# Designing a minibinder against phosphoglycerate mutase

The target was phosphoglycerate mutase from Candidatus Woesebacteria, possibly a single domain of it.

Target sequence: MTYYIFRHGETFFTKNDVPYGDNYETAEIIPEAIPVIEKIGNYLNDKLENNNYTSPFKRSLQTVEIVEKITGKKFIPDVRLSEERVSHAKETLAQMEERLRSFLNDVKKGNPESVAICSHGWPIAAFISIITKDRVTKFDLSCYPKCGVLTVIEGTSLKTLDFN

Starting binder: SAGEAVERFRKFLQTFLKKMKRHGLADDEDLLEFLSEVEETLEELAESGTEEEIEDFFDEAFDILEYRFPDAFDYLMANR

Co-folded model of the target and the binder:
């Protein structure tokens, strides 16, 4: 089984290295993100099945809309793919791990050939650690991928493709 | 591997300092002293530490950053 995991496209906040604040759920991708996302879409065009999921946050929805247009494959919003909710619900690391493991357990049912996931920095770092090491630590989370990077996982084999 | 853990930890510290400078937070004497102490301990672990010891130390340092330096920590975590 192959995982295709990528972060939402670049936003004003990622570009300028500033907190989302009140724009946590509503922040949008910037125009400069579009060609980078299109490259990801072109790579995925002949690789996706129907097992594709996205965070419900605006920036993630905008990202997958571009990939959907290129690949003809739909992405299903799943709230378990949301960014860590520190400022809203005071989610702990254990609570984030629990929802991400719940998601992974569900999408592995039926033994699909591939799963695609569009999400955020900490959830993606956590997925990588869960899939490859069966654990989540703050050390693992500190190494989350940049926007424009696609992570491909086959078993415990991992590669990254930087489309920036 | 222990070598890879050290390199990731070093990169984290470099990125953190760069973000602090960009946002005008690099003049906090207590924070700079703490980061210097973390770097010294990391270099000792680089010589004789296991991967697990290096990762455990990272988690400890990360918790201290969050608790003692919340403003700097917020910029470190700004756009996950």
């Amino acid at each position: 089984m192959t995982y295709y995991i990528f972060r939402h496209g670049e936003t004003f906040f990622t570009k300028n290295d500033v907190p989302y604040g009140d724009n946590y759920e509503t922040a949008e991708i910037i125009p400069e993100a579009i060609p980078v996302i299109e490259k990801i879409g072109n790579y995925l065009n002949d690789k996706l099945e129907n097992n594709n999921y996205t965070s419900p946050f605006k920036r993630s929805l905008q990202t997958v809309e571009i990939v959907e247009k290129i690949t003809g494959k739909k992405f299903i919003p799943d709230v378990r793919l949301s960014e860590e909710r520190v400022s809203h619900a005071k989610e702990t690391l254990a609570q984030m791990e629990e929802r991400l493991r719940s998601f992974l357990n569900d999408v592995k049912k039926g033994n699909p050939e591939s799963v695609a996931i569009c999400s955020h920095g900490w959830p993606i770092a956590a997925f990588i650690s869960i899939i490859t090491k069966d654990r989540v630590t703050k050390f693992d989370l500190s190494c989350y991928p940049k926007c424009g990077v696609l992570t491909v996982i086959e078993g415990t084999s991992l590669k990254t493709l930087d489309f920036n | 591997s222990a070598g890879e853990a050290v390199e990731r930890f070093r990169k984290f510290l470099q990125t953190f300092l760069k973000k602090m400078k960009r946002h005008g937070l690099a003049d906090d004497e207590d924070l700079l002293e703490f980061l210097s102490e973390v770097e010294e301990t990391l270099e000792e672990l680089a010589e004789s530490g296991t991967e697990e010891e290096i990762e455990d130390f990272f988690d400890e340092a990360f918790d201290i950053l969050e608790y003692r330096f919340p403003d700097a920590f917020d910029y470190l975590m700004a756009n996950r």

All structures and outcomes here were computed, and none was tested by experiment.

## Step 1: F9M, R22K, A78P, N79D

In the starting binder, Phe9 grazed target Phe139 and Arg22 rested on target Asn16. In the tail, Ala78 met target Val18, Pro19 and Tyr20, while Asn79 engaged target Arg7, Phe13, Thr14 and Asp17.

The variant scored below the start and was dropped. Asp79 formed salt bridges with target Arg7 and Arg59 but approached target Glu83, and Pro78 lost the backbone hydrogen bond to target Tyr20. Repulsion or a reshaped tail may have outweighed the gains.

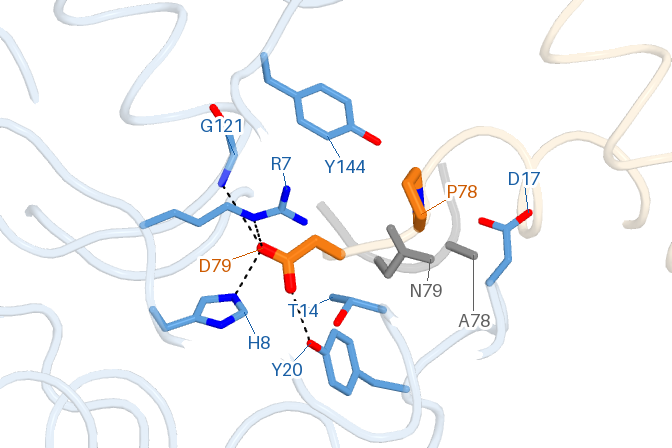
N79D and A78P are shown with old side chains gray, new ones orange and target residues, including Arg7, Tyr20 and Tyr144, blue. These views use one predicted model apiece and draw its polar contacts as dashes; the text follows the consensus of the predictions, so the two can differ.

## Step 2: A5V, R22Q, A78V

Binder Ala5 lay against target Phe139, Arg22 against target Asn16, and Ala78 against target Val18 and Pro19.

These substitutions were predicted to be damaging. The valines preserved the packing, but Val78 lacked the backbone bond to target Tyr20 and Gln22 found no lasting partner. The added bulk apparently did not repay those losses.

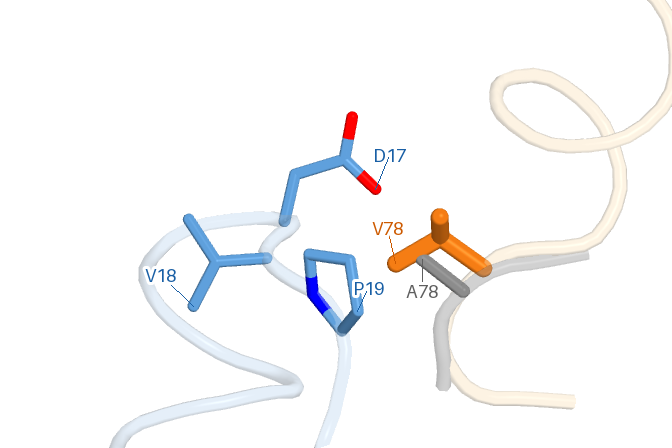
A78V is shown beside target Asp17, Val18 and Pro19.

## Step 3: R22L, E55Y, L76G, R80W

Binder Arg22 touched target Asn16, Glu55 paired with target Arg135, and Leu76 brushed target Tyr144. The terminal Arg80 paired with target Glu84 and lay against target Trp122 and Tyr144.

This design was predicted to bind more weakly, so the start remained the running best. Tyr55 and Trp80 still met target Phe139 and Tyr144, respectively, but neutral rings cannot form salt bridges, which may have contributed.

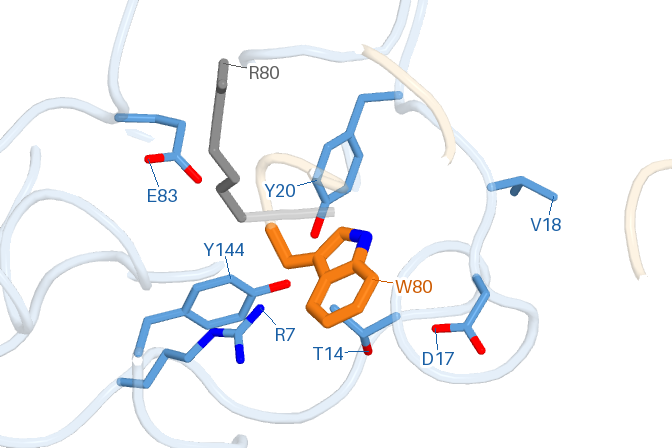
R80W is shown with target Arg7, Glu83 and Tyr144.

## Step 4: N79G

Binder Asn79 sat against target Phe13 and Thr14, hydrogen bonding to target Arg7, Asp17 and the Phe13 backbone.

Glycine was predicted to be advantageous and was carried forward. It kept the backbone bond to target Arg7, while the binder's Arg80 backbone switched from that residue to target Tyr20 and Arg59. Being small and flexible, glycine probably let the tail settle more comfortably, despite the lost side-chain bonds.

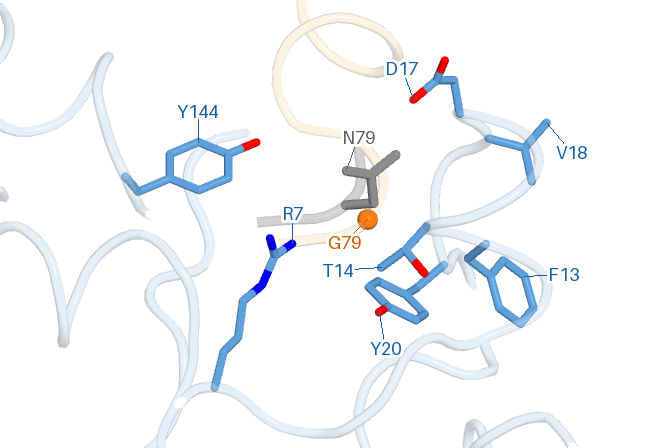
N79G is shown among target Arg7, Phe13, Thr14 and Asp17.

## Step 5: E55R, D59F, E66M, A78E

On the binder's third helix, Glu55 paired with target Arg135, Asp59 bonded to the backbone of target Phe139, and Glu66 skimmed target Val86. Ala78 lay along target Asp17, Val18 and Pro19.

The combination scored far below the running best. Although Arg55 paired with target Asp140, it approached target Lys133, and Glu78 faced the like-charged target Asp17. These repulsions, with Phe59 unable to supply the old hydrogen bond, were plausible causes.

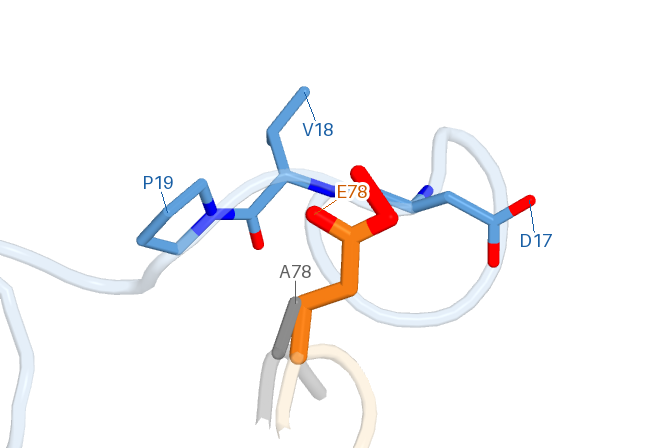
A78E is shown against target Asp17, Val18 and Pro19.

## Step 6: R8H, K19R, R22K

On the binder's first helix, Arg8 touched target Phe139 and Cys143, close to the positive target Lys133. Lys19 met target Asp17, and Arg22 met target Asn16 and Asp17.

Predicted to bind more tightly, this variant became the running best. His8 kept the packing, shed the repulsion and hydrogen bonded to target Ser142. Arg19 gained a salt bridge to target Asp17, and Lys22 bonded to the backbone of target Asn16. Any of these could have helped.

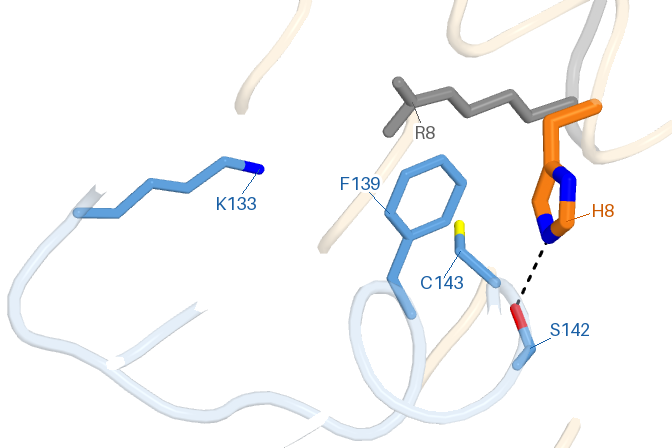
R8H is shown with target Lys133, Phe139, Ser142 and Cys143.

## Step 7: K22R, F58Y, F62W

Binder Lys22 engaged target Asn16 and Asp17. On the third helix, Phe58 nestled among target Lys138, Phe139 and Ser142, and Phe62 met target Trp122 and Lys138.

The result scored below the running best. Tyr58 added a hydrogen bond to target Ser142 and Trp62 reached target Leu141, while Arg22 lost the backbone bond to target Asn16. The larger rings may have fitted less well despite their extra contacts.

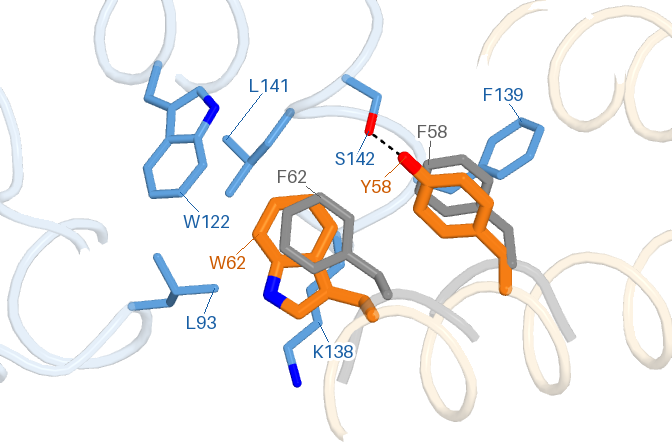
F58Y and F62W are shown with target Trp122, Lys138, Phe139, Leu141 and Ser142.

## Step 8: R19A, E55R, F58I

Binder Arg19 and Glu55 formed salt bridges with target Asp17 and Arg135, respectively, while Phe58 covered target Lys138, Phe139 and Ser142.

The changes were predicted to be severely damaging. Ala19 let go of the target, Arg55 traded target Arg135 for Asp140, and Ile58 reached only target Phe139. Loosening both helices at once probably contributed.

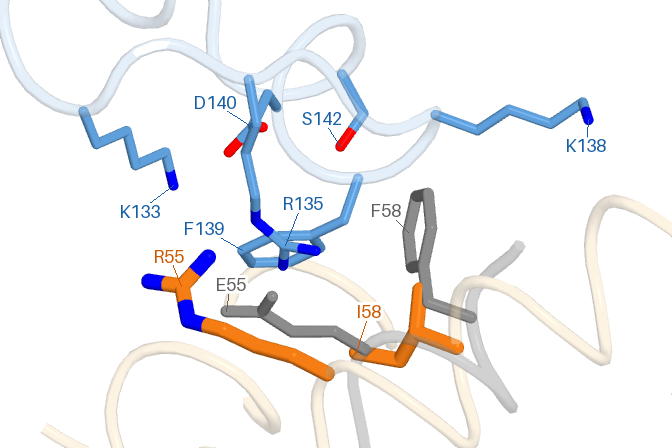
E55R and F58I are shown near target Arg135, Lys138, Phe139 and Asp140.

## Step 9: E55A, D63Q, G79F

Binder Glu55 paired with target Arg135 and Asp63 with target Lys138, while the Gly79 backbone bonded to target Arg7.

This variant was predicted to bind much more weakly. Those interactions vanished, and Phe79 leaned on target Asp17, Val18 and Pro19 instead. The ring may have displaced the tail, though the lost charge pairs could also have mattered.

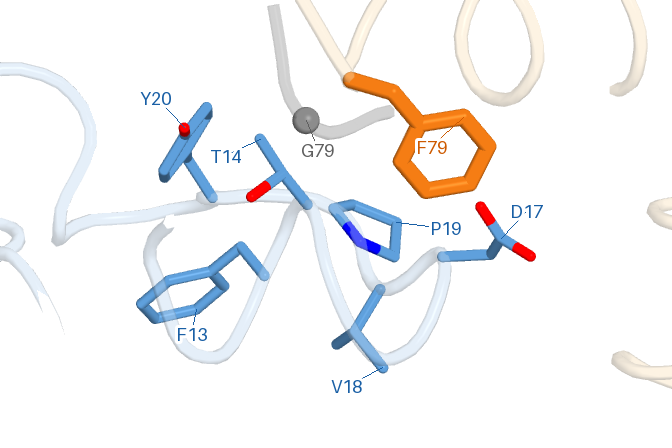
G79F is shown beside target Asp17, Val18, Pro19 and Tyr20.

## Step 10: R19N, F58L, D63N, Y75Q

Binder Arg19 paired with target Asp17 and Asp63 with target Lys138. Phe58 sat by target Lys138, Phe139 and Ser142, and Tyr75, on the fourth helix, covered target Val18 and Pro19.

The design scored far below the running best. The asparagines turned salt bridges into hydrogen bonds, Leu58 retained only target Phe139, and Gln75 hardly reached target Pro19. Charge attraction and ring packing both appeared to suffer.

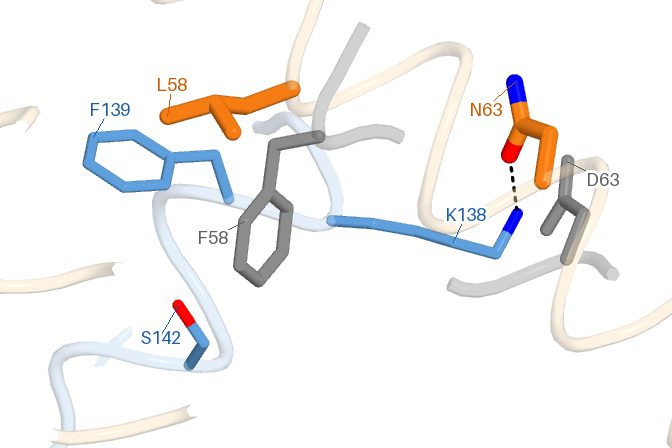
F58L and D63N are shown with target Lys138, Phe139 and Ser142.

## Step 11: E55K

Binder Glu55 rested on target Phe139 and paired with target Arg135, but also lay near the negative target Asp140.

The charge reversal was predicted to be tolerated, scoring about level, and the running best stood. Lys55 still touched target Phe139 but now neighboured target Lys133. With either charge facing some repulsion, the salt bridge seemed dispensable, suggesting that its loss alone had not caused the earlier declines.

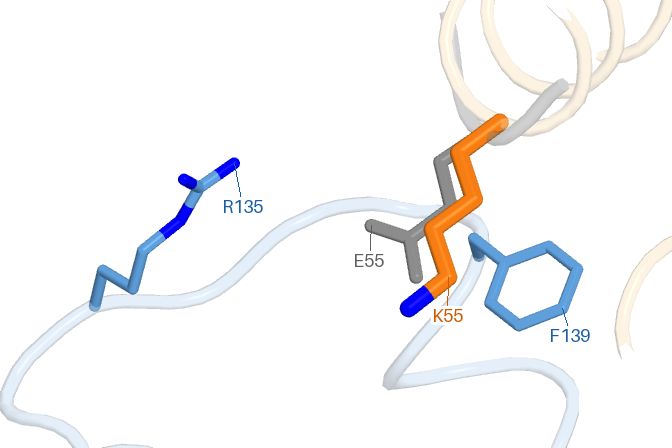
E55K is shown beside target Arg135 and Phe139.

## Step 12: E55L, F58M, D59K, M77S

Binder Glu55, Phe58 and Asp59 all met target Phe139, the latter two also touching target Lys138. In the tail, Met77 leaned on target Trp122.

The set was predicted to be highly damaging. No reliable placement of the binder emerged, so contacts could not explain why. Losing the ring at 58 and putting lysine near target Lys138 were possible causes.

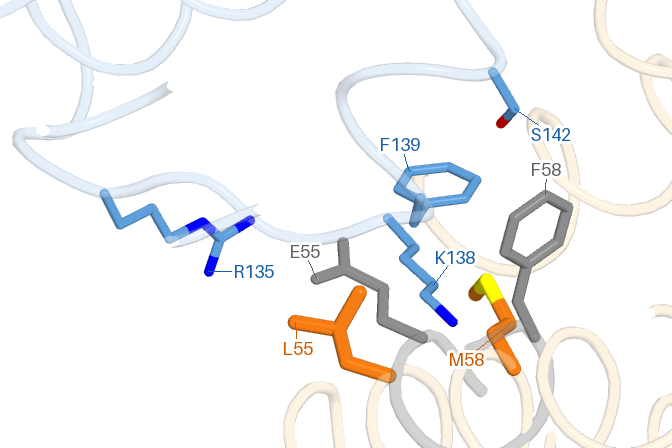
F58M and E55L are shown with target Arg135, Lys138, Phe139 and Ser142.

## Step 13: K22R, H23V, F58D, G79Q

Binder Lys22 and His23 engaged target Asn16 and Asp17, Phe58 adjoined target Phe139, and Gly79 bonded to target Arg7.

This variant scored far below the running best, and its position on the target was uncertain. Chemistry alone suggested that burying aspartate in place of a ring, or enlarging the tail's glycine, would be costly.

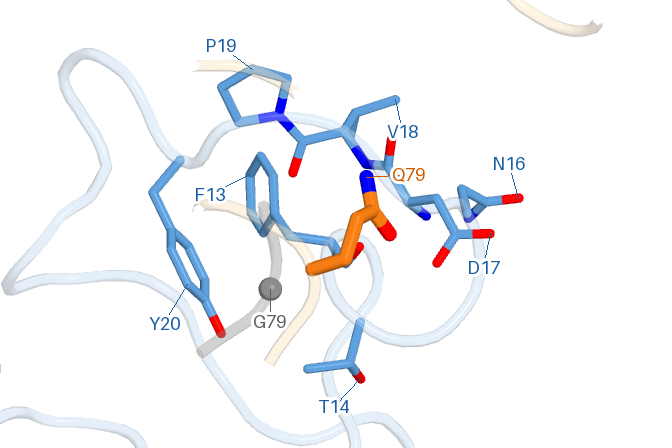
G79Q is shown near target Phe13, Thr14 and Asp17, with the variant laid onto the earlier design's pose.

## Step 14: T15K, E52Q, E55K, A78P

Binder Thr15 and Glu52 had no lasting target partners. Glu55 met target Arg135 and Phe139, and Ala78 lay along target Asp17, Val18 and Pro19.

Together these were predicted to be advantageous, and all were kept. Pro78 preserved the packing, binder Met77 gained target Ser142 and Tyr144, Gln52 grazed target Arg135, and Lys15 stayed clear. Proline may have stiffened the tail usefully beside Gly79, whereas in step 1 its neighbour was aspartate. E55K alone had been neutral, but the other substitutions were not isolated.

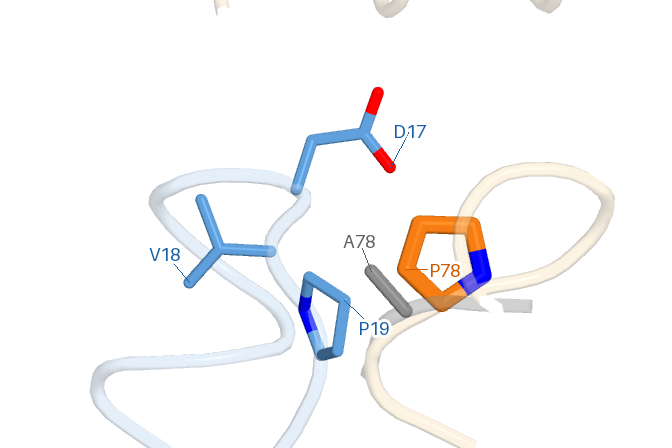
A78P is shown against target Asp17, Val18 and Pro19.

## Step 15: F12N, K55R, D63N

Binder Phe12 touched target Ser142, Lys55 touched target Phe139, and Asp63 formed a salt bridge with target Lys138.

Weaker binding was predicted. Asn12 scarcely reached the target, and Arg55 paired with target Asp140 but approached target Lys133 and Arg135. Asn63 kept only a hydrogen bond to target Lys138. Poorer charge matching was a likely contributor, even though binder Glu66 picked up that lysine.

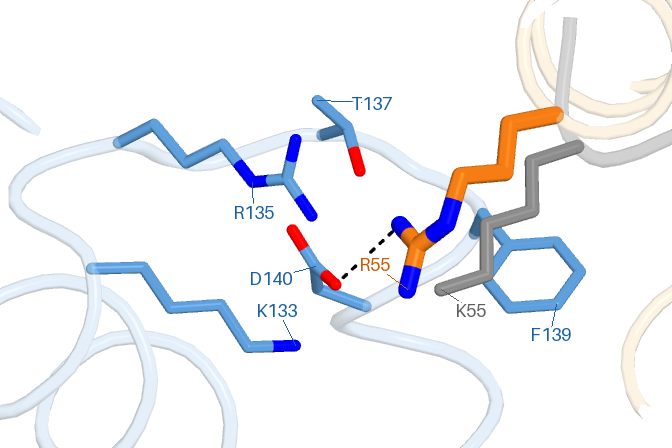
K55R is shown among target Lys133, Arg135, Phe139 and Asp140.

## Step 16: F58Y

Binder Phe58 was still seated against target Lys138, Phe139 and Ser142.

Adding just a hydroxyl was predicted to be severely damaging. Tyr58 kept the same partners, and binder Phe12 lost target Ser142, which hardly explained so large a drop. Perhaps the snug site accommodated a polar group poorly, consistent with the milder decline in step 7.

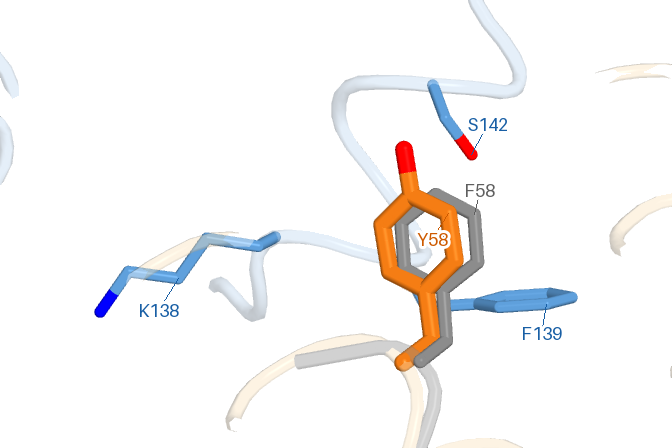
F58Y is shown with target Lys138, Phe139 and Ser142.

## Step 17: K55A, F58M, G79L

Binder Lys55 and Phe58 flanked target Phe139, while the Gly79 backbone bonded to target Arg7 and Val18.

The design scored far below the running best and gave no trustworthy binding geometry. The cause remained unresolved, though suspicion fell on positions 58 and 79, where single substitutions had already mattered.

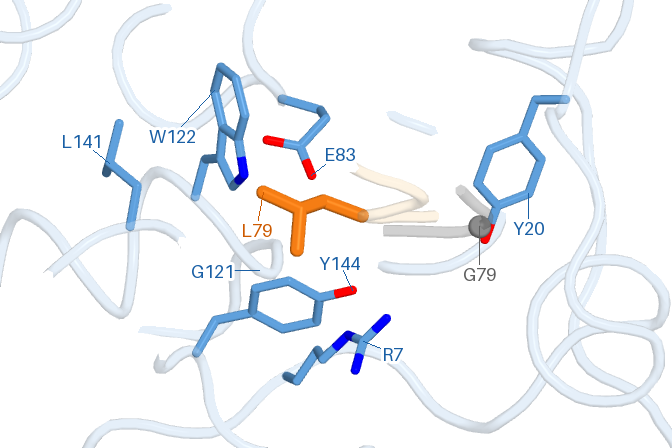
G79L is shown near target Arg7, Tyr20, Trp122 and Tyr144, with the variant overlaid on the earlier design's pose.

## Step 18: F12E, H23F, D27K, R68D

Binder Phe12 touched target Ser142 and His23 touched target Val18. Asp27, in a loop, and Arg68, on the third helix, made no persistent target contact.

The variant scored above the running best and replaced it. Phe23 offered target Val18 a less polar partner, while Glu12 only skimmed target Ser142. Binder Phe62 gained target Leu93, Phe73 gained target Val86, and Arg80 bonded to the backbone of target Glu84. The binder may have settled more closely, but no single substitution could be credited.

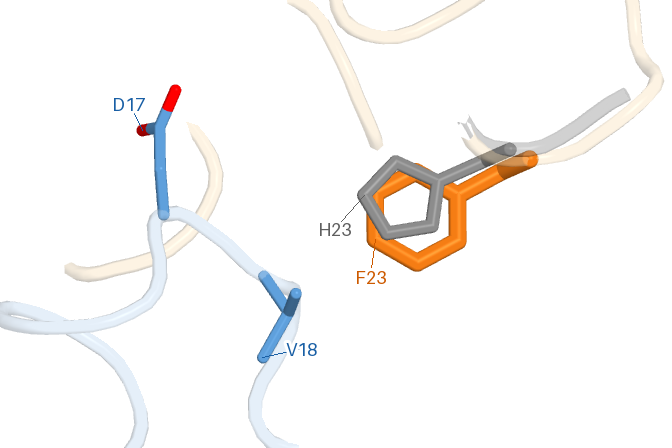
H23F is shown beside target Asp17 and Val18.

## The final design and what the target wants

Step 18 gave the overall best design, which scored far above the start and had a confidently predicted interface.

Final binder: SAGEAVEHFRKELQKFLKRMKKFGLAKDEDLLEFLSEVEETLEELAESGTEQEIKDFFDEAFDILEYDFPDAFDYLMPGR

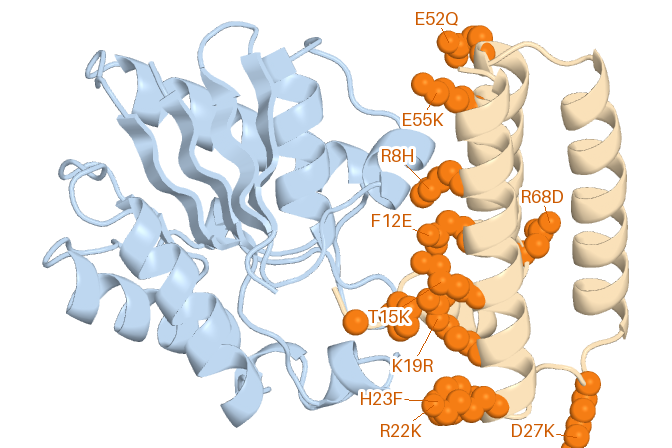
The final complex is shown with the target pale blue, the binder pale orange and side chains that differ from the start as orange spheres.

The predictions most clearly favored phenylalanine at binder position 58, against target Lys138, Phe139 and Ser142, and glycine at 79, with its backbone facing target Arg7. Single substitutions supported both.

Evidence elsewhere came from combined changes and modelled contacts. On the binder's helices, it favored histidine at 8 near target Ser142, arginine at 19 for target Asp17, nonpolar rings at 23 and 62, and aspartates at 59 and 63 around target Lys138. In the tail, it favored Met77 on target Trp122, Pro78 beside the glycine, and Arg80 pairing with target Glu83 and Glu84. Position 55 accepted glutamate or lysine.

The predictions disfavored replacing binder Phe58, even with tyrosine, along with combinations that enlarged Gly79, removed the charge of Arg19, Asp63 or Arg80, or put an acid at 78 beside target Asp17.